# Side-chain swaps in an antibody Fv against a DUF3768 protein

The binder covers a patch of helix, loop and strand on a DUF3768 domain-containing protein from Alphaproteobacteria, where nonpolar side chains lie among threonines and charged residues. All structures described here, and all gains and losses in binding, are computed rather than measured.

Target: MSARIAELNDLLRTTFLTGRVVFTEGIRALPDDKREAVITAVRTFSAFTEGDDPYGEHDFGAFEIEEVGTVFWKIDYYDADYQYLSPDPAEPAVTRRVLTIMLAEEY

Starting Fv: VH: EVQLVQSGAEVKKPGASVKVSCKASGYTFKNYLYHWVRQAPGQGLEWIGGIFGGNGKAVYRRKFQGRVTMTADTSTSTVYMELSSLRSEDTAVYYCARLSLRFYFDVWGQGTLVTVSS VL: DVQVTQSPSSLSASVGDRVTITCRSSQSLNPILNNNGPSWYLHKPGKAPQLLIYEASKRASGVPDRFSGSGSGTDFTLTISSLQPEDFATYYCMQVHEGQITFGQGTKVEIK

Computed backbone of the complex, before any changes:
Amino acid sequence: MSARIAELNDLLRTTFLTGRVVFTEGIRALPDDKREAVITAVRTFSAFTEGDDPYGEHDFGAFEIEEVGTVFWKIDYYDADYQYLSPDPAEPAVTRRVLTIMLAEEY
Amino acid sequence: EVQLVQSGAEVKKPGASVKVSCKASGYTFKNYLYHWVRQAPGQGLEWIGGIFGGNGKAVYRRKFQGRVTMTADTSTSTVYMELSSLRSEDTAVYYCARLSLRFYFDVWGQGTLVTVSS
Amino acid sequence: DVQVTQSPSSLSASVGDRVTITCRSSQSLNPILNNNGPSWYLHKPGKAPQLLIYEASKRASGVPDRFSGSGSGTDFTLTISSLQPEDFATYYCMQVHEGQITFGQGTKVEIK
Repeated sequence: MSARIAELNDLLRTTFLTGRVVFTEGIRALPDDKREAVITAVRTFSAFTEGDDPYGEHDFGAFEIEEVGTVFWKIDYYDADYQYLSPDPAEPAVTRRVLTIMLAEEY
Repeated sequence: EVQLVQSGAEVKKPGASVKVSCKASGYTFKNYLYHWVRQAPGQGLEWIGGIFGGNGKAVYRRKFQGRVTMTADTSTSTVYMELSSLRSEDTAVYYCARLSLRFYFDVWGQGTLVTVSS
Repeated sequence: DVQVTQSPSSLSASVGDRVTITCRSSQSLNPILNNNGPSWYLHKPGKAPQLLIYEASKRASGVPDRFSGSGSGTDFTLTISSLQPEDFATYYCMQVHEGQITFGQGTKVEIK
């Protein structure tokens, strides 16, 4: 269960193609080189810990970017209409994934 | 200098498989997405799929799902596309290309002609 | 699936002409990540595609200023203000949407 969810989350996180991706205003306002550094850090993220990833789903992470500070990313699982939680996050047919990338102060 | 260098032309019979390589140089291979795009004679550009160099996760266009496999080898900075169950309509020039962090193809390979004929 | 349609499919023009090519999609672009609009490519037989415009309106390095891009939402335009001999080629727009990378069908610009 968690391994399938992590696989689907990793696919979105690394390709940005299998779900909706959202930058918050603070991320959108960064200089181009800093925004590109954020994208690279999200795609290459591997620092999953028991504290931040207790269920092994790979749905949250945090990292530092020089001159930007702490950046968070998270994946949320919605139903087809983006109204309620997904009935089964392991099933892409009934799940809409949203990856949100934000400054820590924006959460 | 940033380059993508592809393997040479291939001639195949229907039903066979072809594996095309694309070697990256001049930048950090594992930080980028690499995509395959083909052009059949008289046709436009057609996206096949893409792979992340860092972890080898791939997304395929539905049309090719089940016939295409993309792999990445970080030790040689090379991505591969293998297309199986070849048909004559798979005759095309196959390009690899790097998708930039701003979502355009900024580096292209030279192209690989794959000819499928009886 | 997202559909991307270029118009016209082909045109004949003379050196010095102003040429306009449109690219229309069935869905608006996702503006969330550095995905701020389509990219435009020039393609000649035997050569790799060449980037002209990215993010709808930004010229790639080394691209002459006779090439410009504009538009928003679902409708985008590539303009060549004064066609040169080297500009006779096929032009493609490319859009990235959720789950898809889609090229327009192409616009062939031929010498009159």

Numbering is sequential along each chain. Each variant is made from, and compared with, the best design so far, called the incumbent.

## 1. Light-chain E98L

Light-chain E98, in CDR-L3, rests against target G19 and R20. Swapping it for leucine is predicted to be severely damaging. No reliable complex emerges, possibly because leucine cannot complement the arginine's positive charge.

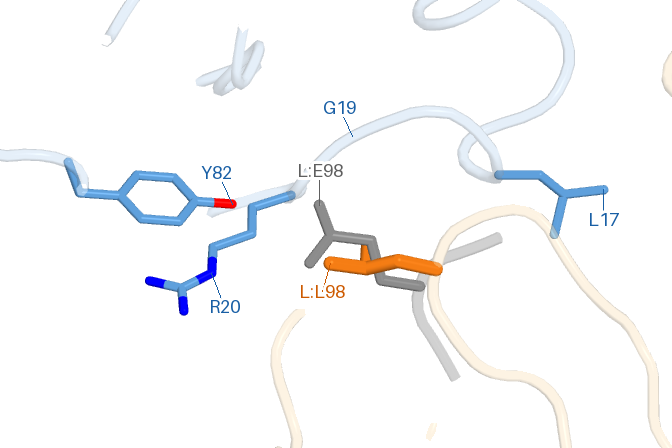
Light-chain E98L is shown with the old side chain in gray, the new one in orange, and target L17, G19, R20 and Y82 in blue. In every panel, a dashed line is a polar contact in that particular model; the discussion ignores those that don't recur across predictions.

## 2. Heavy-chain F103L

Leucine replaces heavy-chain F103, a CDR-H3 residue lying against target F16. Predicted binding is greatly reduced, and the binding mode becomes uncertain. Leucine is also hydrophobic, so the ring's shape or reach probably matters.

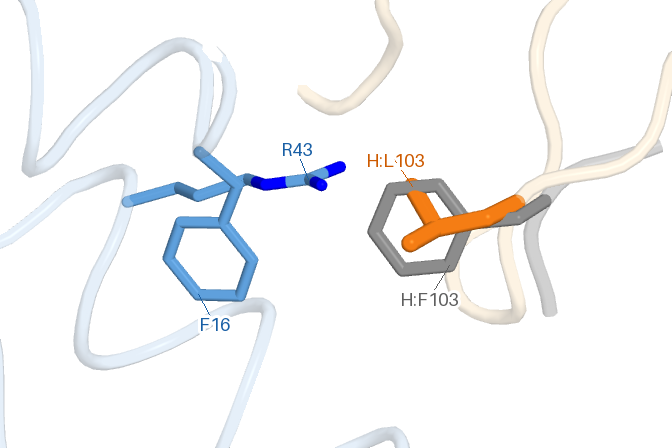
Heavy-chain F103L is shown with target F16 and R43.

## 3. Heavy-chain A58L

Heavy-chain A58, in CDR-H2, only grazes target L11. Enlarging it to leucine is expected to hurt binding badly. The Fv can no longer be placed reliably. So marginal a contact does not explain the loss, although extra bulk might distort the loop.

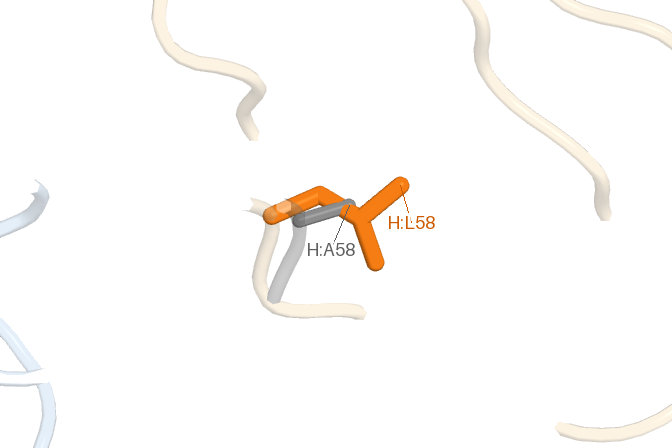
Heavy-chain A58L is shown with no target residue near enough to draw.

## 4. Heavy-chain F52E and L101Q

This variant changes heavy-chain F52 in CDR-H2, which meets target T14 and R43, and heavy-chain L101 in CDR-H3, which meets target E36. It is a far poorer predicted binder, with no well-defined complex. Making both hydrophobic residues polar plausibly weakens their packing, but the two effects cannot be separated.

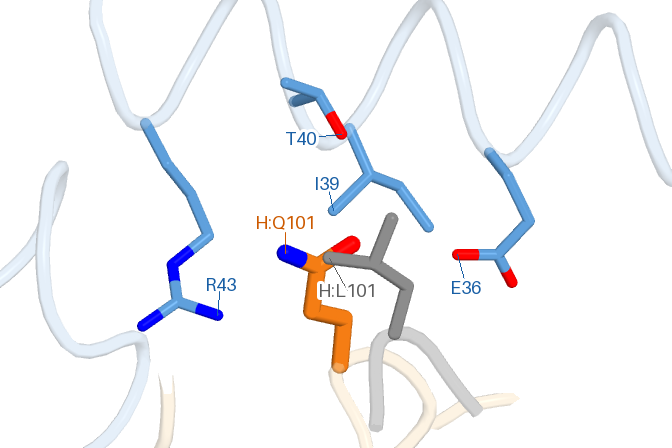
Heavy-chain L101Q is shown with target E36, I39, T40 and R43.

## 5. Light-chain N34S

Serine replaces light-chain N34, a CDR-L1 residue hydrogen-bonded to target R35. The swap is predicted to impair binding, though less severely than the preceding ones. The new contacts are uncertain, but serine may be too short to keep the bond.

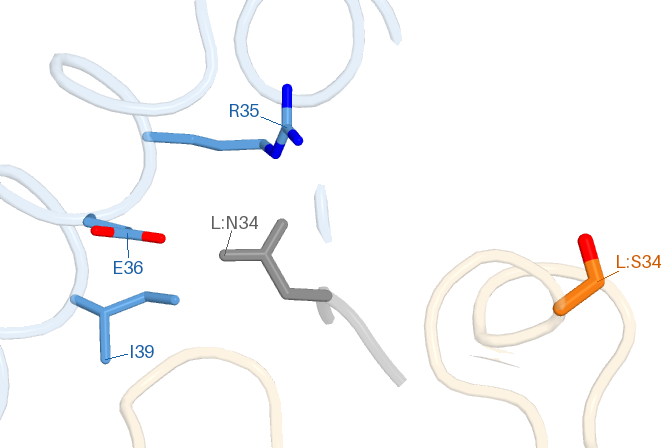
Light-chain N34S is overlaid on the earlier design's pose, with target R35, E36 and I39.

## 6. Light-chain E98N

Light-chain E98, beside target G19 and R20, becomes asparagine. Predicted binding falls sharply, and no dependable pose remains. Taken with the leucine variant, this suggests that the site needs glutamate's charge or length, and that polarity alone is insufficient.

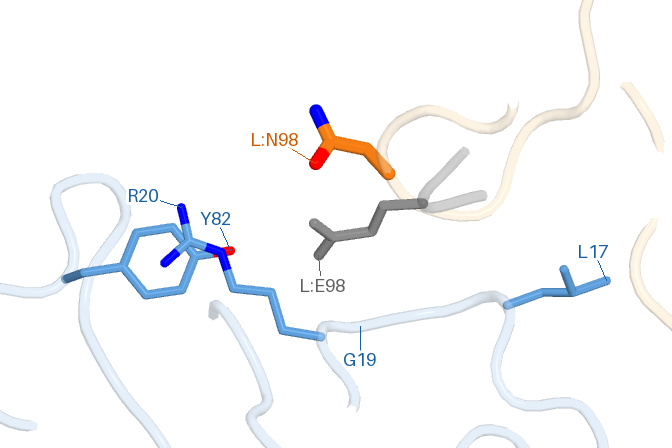
Light-chain E98N is shown with target L17, G19, R20 and Y82.

## 7. Heavy-chain K57L and light-chain N36Y

Heavy-chain K57, in CDR-H2, brushes target E7, D10, L11, T14 and T15, while light-chain N36, in CDR-L1, has no lasting target contact. Swapping them for leucine and tyrosine, respectively, is predicted to be highly advantageous, and this variant becomes the incumbent.

The leucine settles against target D10 and L11, and the tyrosine hydrogen-bonds to target R35, although heavy-chain N55 stops packing against target T14. Leucine probably fits the helix surface better than flexible lysine, and tyrosine may span a gap that asparagine cannot. Neither swap can be credited alone.

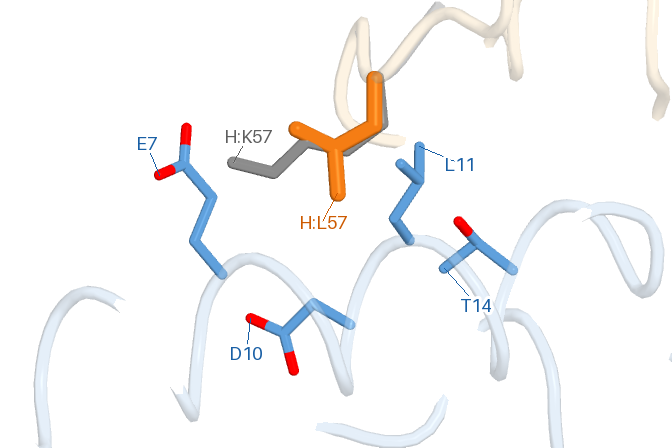
Heavy-chain K57L is shown with target E7, D10, L11 and T14.

## 8. Heavy-chain L33I

Heavy-chain L33, in CDR-H1, sits against target T15 and R43. Its isomer isoleucine gives a much poorer predicted binder. Both contacts persist, so they leave the loss unexplained. Branching closer to the backbone may strain the fit.

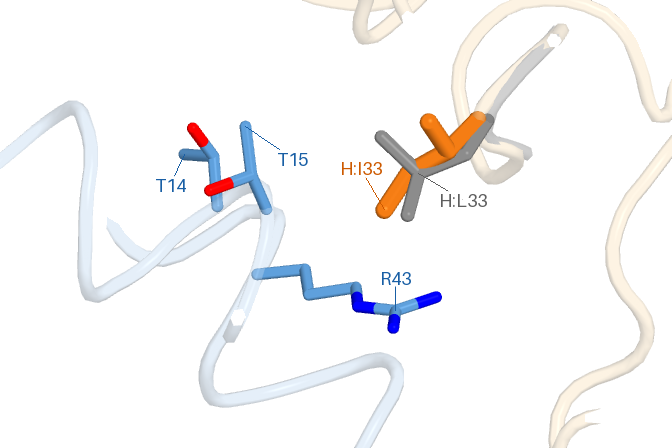
Heavy-chain L33I is shown with target T14, T15 and R43.

## 9. Heavy-chain L33H and F103W

Histidine replaces heavy-chain L33, next to target T15 and R43, and tryptophan replaces heavy-chain F103, next to target F16. The pair is predicted to be very damaging and yields no trustworthy complex. Either ring could be at fault, and the earlier single swaps suggest that both positions are sensitive to shape.

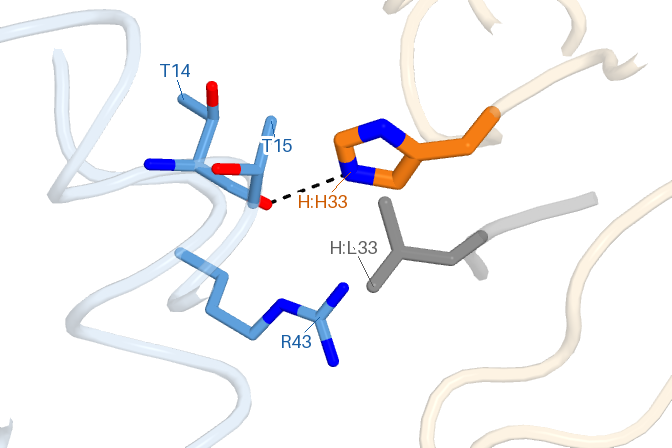
Heavy-chain L33H is shown with target T14, T15 and R43.

## 10. Heavy-chain L57K and light-chain E98A

Heavy-chain L57, which contacts target D10 and L11, reverts to lysine. Alanine replaces light-chain E98, which in the incumbent touches target G19 and R20, forming a salt bridge with that arginine and a hydrogen bond to its backbone. Predicted binding is strongly reduced, and the pose is unresolved. Losing the leucine's packing and the glutamate's polar bonds could each contribute.

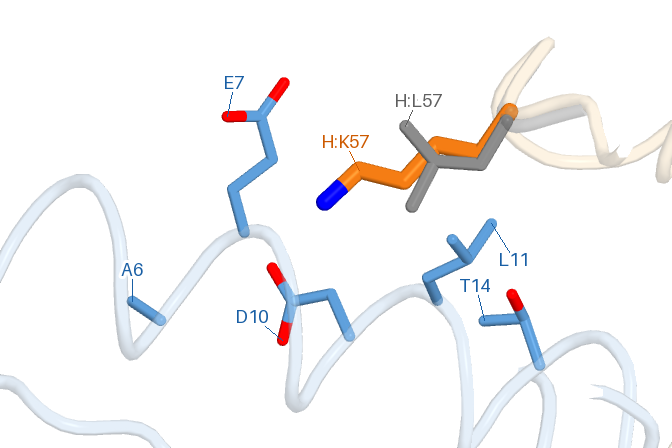
Heavy-chain L57K is overlaid on the earlier design's pose, with target A6, E7, D10, L11 and T14.

## 11. Heavy-chain F52Y and L101S

Heavy-chain F52, against target T14 and R43, gains a hydroxyl, while heavy-chain L101, against target E36, shrinks to serine. Together the swaps are expected to hurt binding greatly.

The tyrosine keeps target T14 but loses R43, and the serine hydrogen-bonds to target E36 and touches I39. Light-chain L33 gains contact with target R20, while light-chain I32 loses target V21 and F23. The new contacts apparently do not repay the lost packing, though each swap's share is unknown.

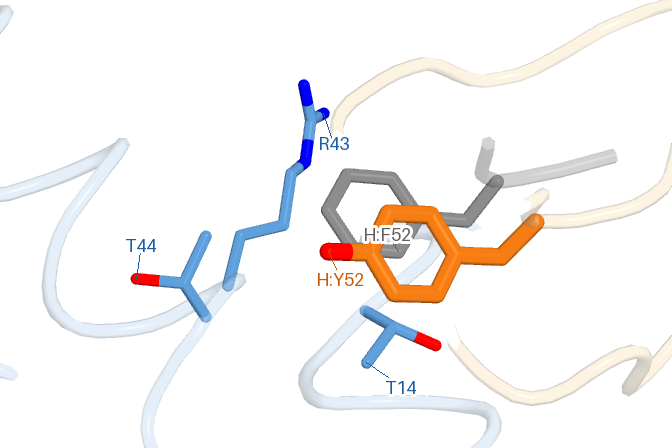
Heavy-chain F52Y is shown with target T14, R43 and T44.

## 12. Light-chain G99M and I101W

Both swaps fall in CDR-L3, where light-chain G99 forms a backbone-to-backbone hydrogen bond with target L17 and light-chain I101 skims the same residue. The combination is predicted to impair binding severely. No convincing pose results. Bulk at either position may prevent the close approach that the backbone bond requires.

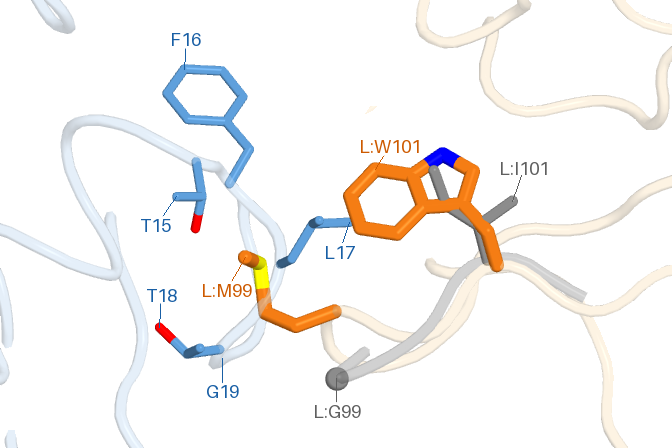
Light-chain G99M and I101W are overlaid on the earlier design's pose, with target T15 through G19.

## 13. Light-chain H97G

Glycine replaces light-chain H97, a CDR-L3 residue in faint contact with target L17. Predicted binding is improved, and the swap joins the incumbent. The glycine's contact is also faint, but heavy-chain F103 now reaches target I39. The benefit is probably indirect, perhaps because removing the ring lets neighboring loops settle.

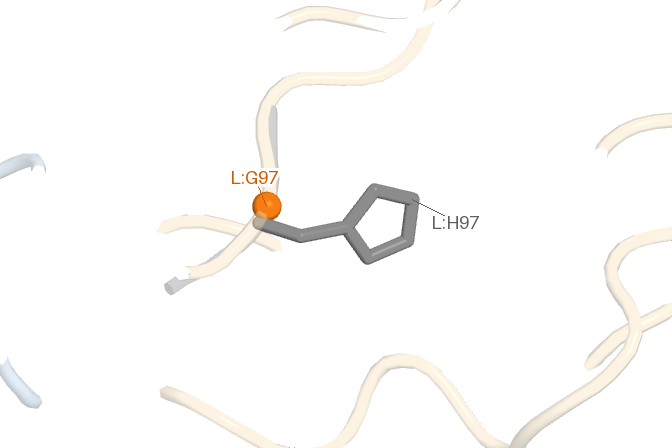
Light-chain H97G is shown with no target residue near enough to draw.

## 14. Light-chain N35L

Light-chain N35, in CDR-L1, makes no consistent contact with the target. Swapping it for leucine is expected to help binding, and this variant becomes the incumbent. The leucine lies against target F23 and R35, while light-chain I32 gives up target V22. A nonpolar side chain likely suits the aromatic ring and the arginine's aliphatic stem.

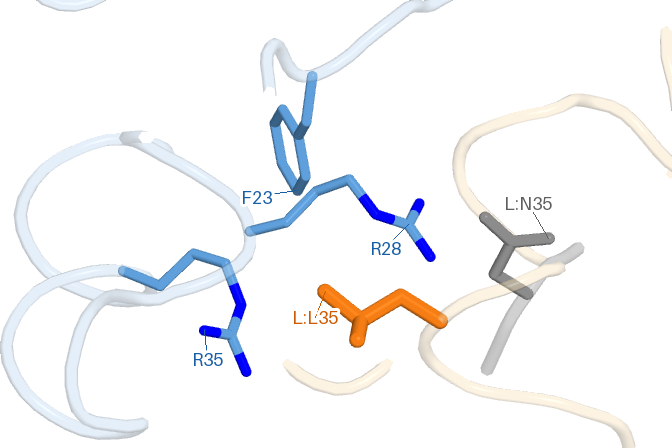
Light-chain N35L is shown with target F23, R28 and R35, with the earlier binder overlaid on the variant's pose.

## 15. Heavy-chain F52Q

Glutamine replaces heavy-chain F52, which now contacts target T14, R43 and T44. The variant is a far poorer predicted binder. Of those partners only T14 remains. As with the tyrosine variant, the loss of packing against target R43 suggests that an unsubstituted phenyl ring fits best.

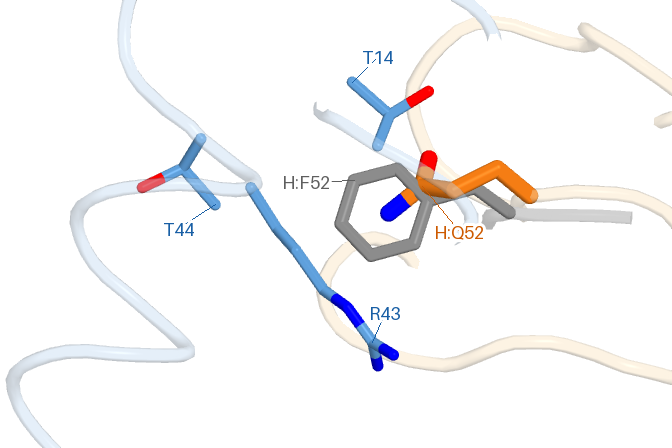
Heavy-chain F52Q is shown with target T14, R43 and T44.

## The resulting design and the target's preferences

Variant 14 is the best overall and a far better predicted binder than the start, with a confidently modelled interface. It carries heavy-chain K57L and light-chain N35L, N36Y and H97G.

Final Fv: VH: EVQLVQSGAEVKKPGASVKVSCKASGYTFKNYLYHWVRQAPGQGLEWIGGIFGGNGLAVYRRKFQGRVTMTADTSTSTVYMELSSLRSEDTAVYYCARLSLRFYFDVWGQGTLVTVSS VL: DVQVTQSPSSLSASVGDRVTITCRSSQSLNPILNLYGPSWYLHKPGKAPQLLIYEASKRASGVPDRFSGSGSGTDFTLTISSLQPEDFATYYCMQVGEGQITFGQGTKVEIK

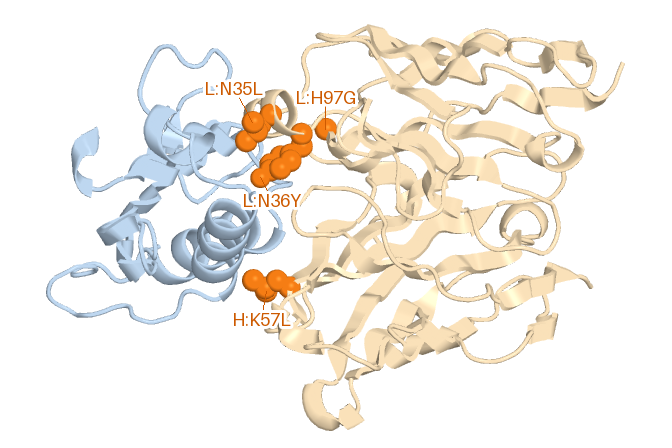
The final complex is shown with the target in pale blue, the binder in pale orange, and side chains that differ from the start as orange spheres.

On the heavy chain, the predictions favor hydrophobic side chains of particular shapes: L33 against target T15 and R43, F52 against target T14, R43 and T44, and F103 against target F16 and I39. Heavy-chain L57 on target D10 and L11, and heavy-chain L101 on target E36, have support only from paired swaps. Heavy-chain R102 forms salt bridges with target D32 and E36 but is untested.

On the light chain, they favor glutamate at 98 beside target R20, leucine at 35 against target F23 and R35, and glycine at 97. Paired swaps also support light-chain Y36, hydrogen-bonded to target R35, and light-chain G99, bonded to the backbone of target L17.

The predictions argue against adding bulk at heavy-chain 58 or jointly at light-chain 99 and 101, shortening light-chain N34, removing the acid at light-chain 98, or making the heavy-chain packing residues polar. At heavy-chain 33 and 103, even the conservative hydrophobic swaps are disfavored.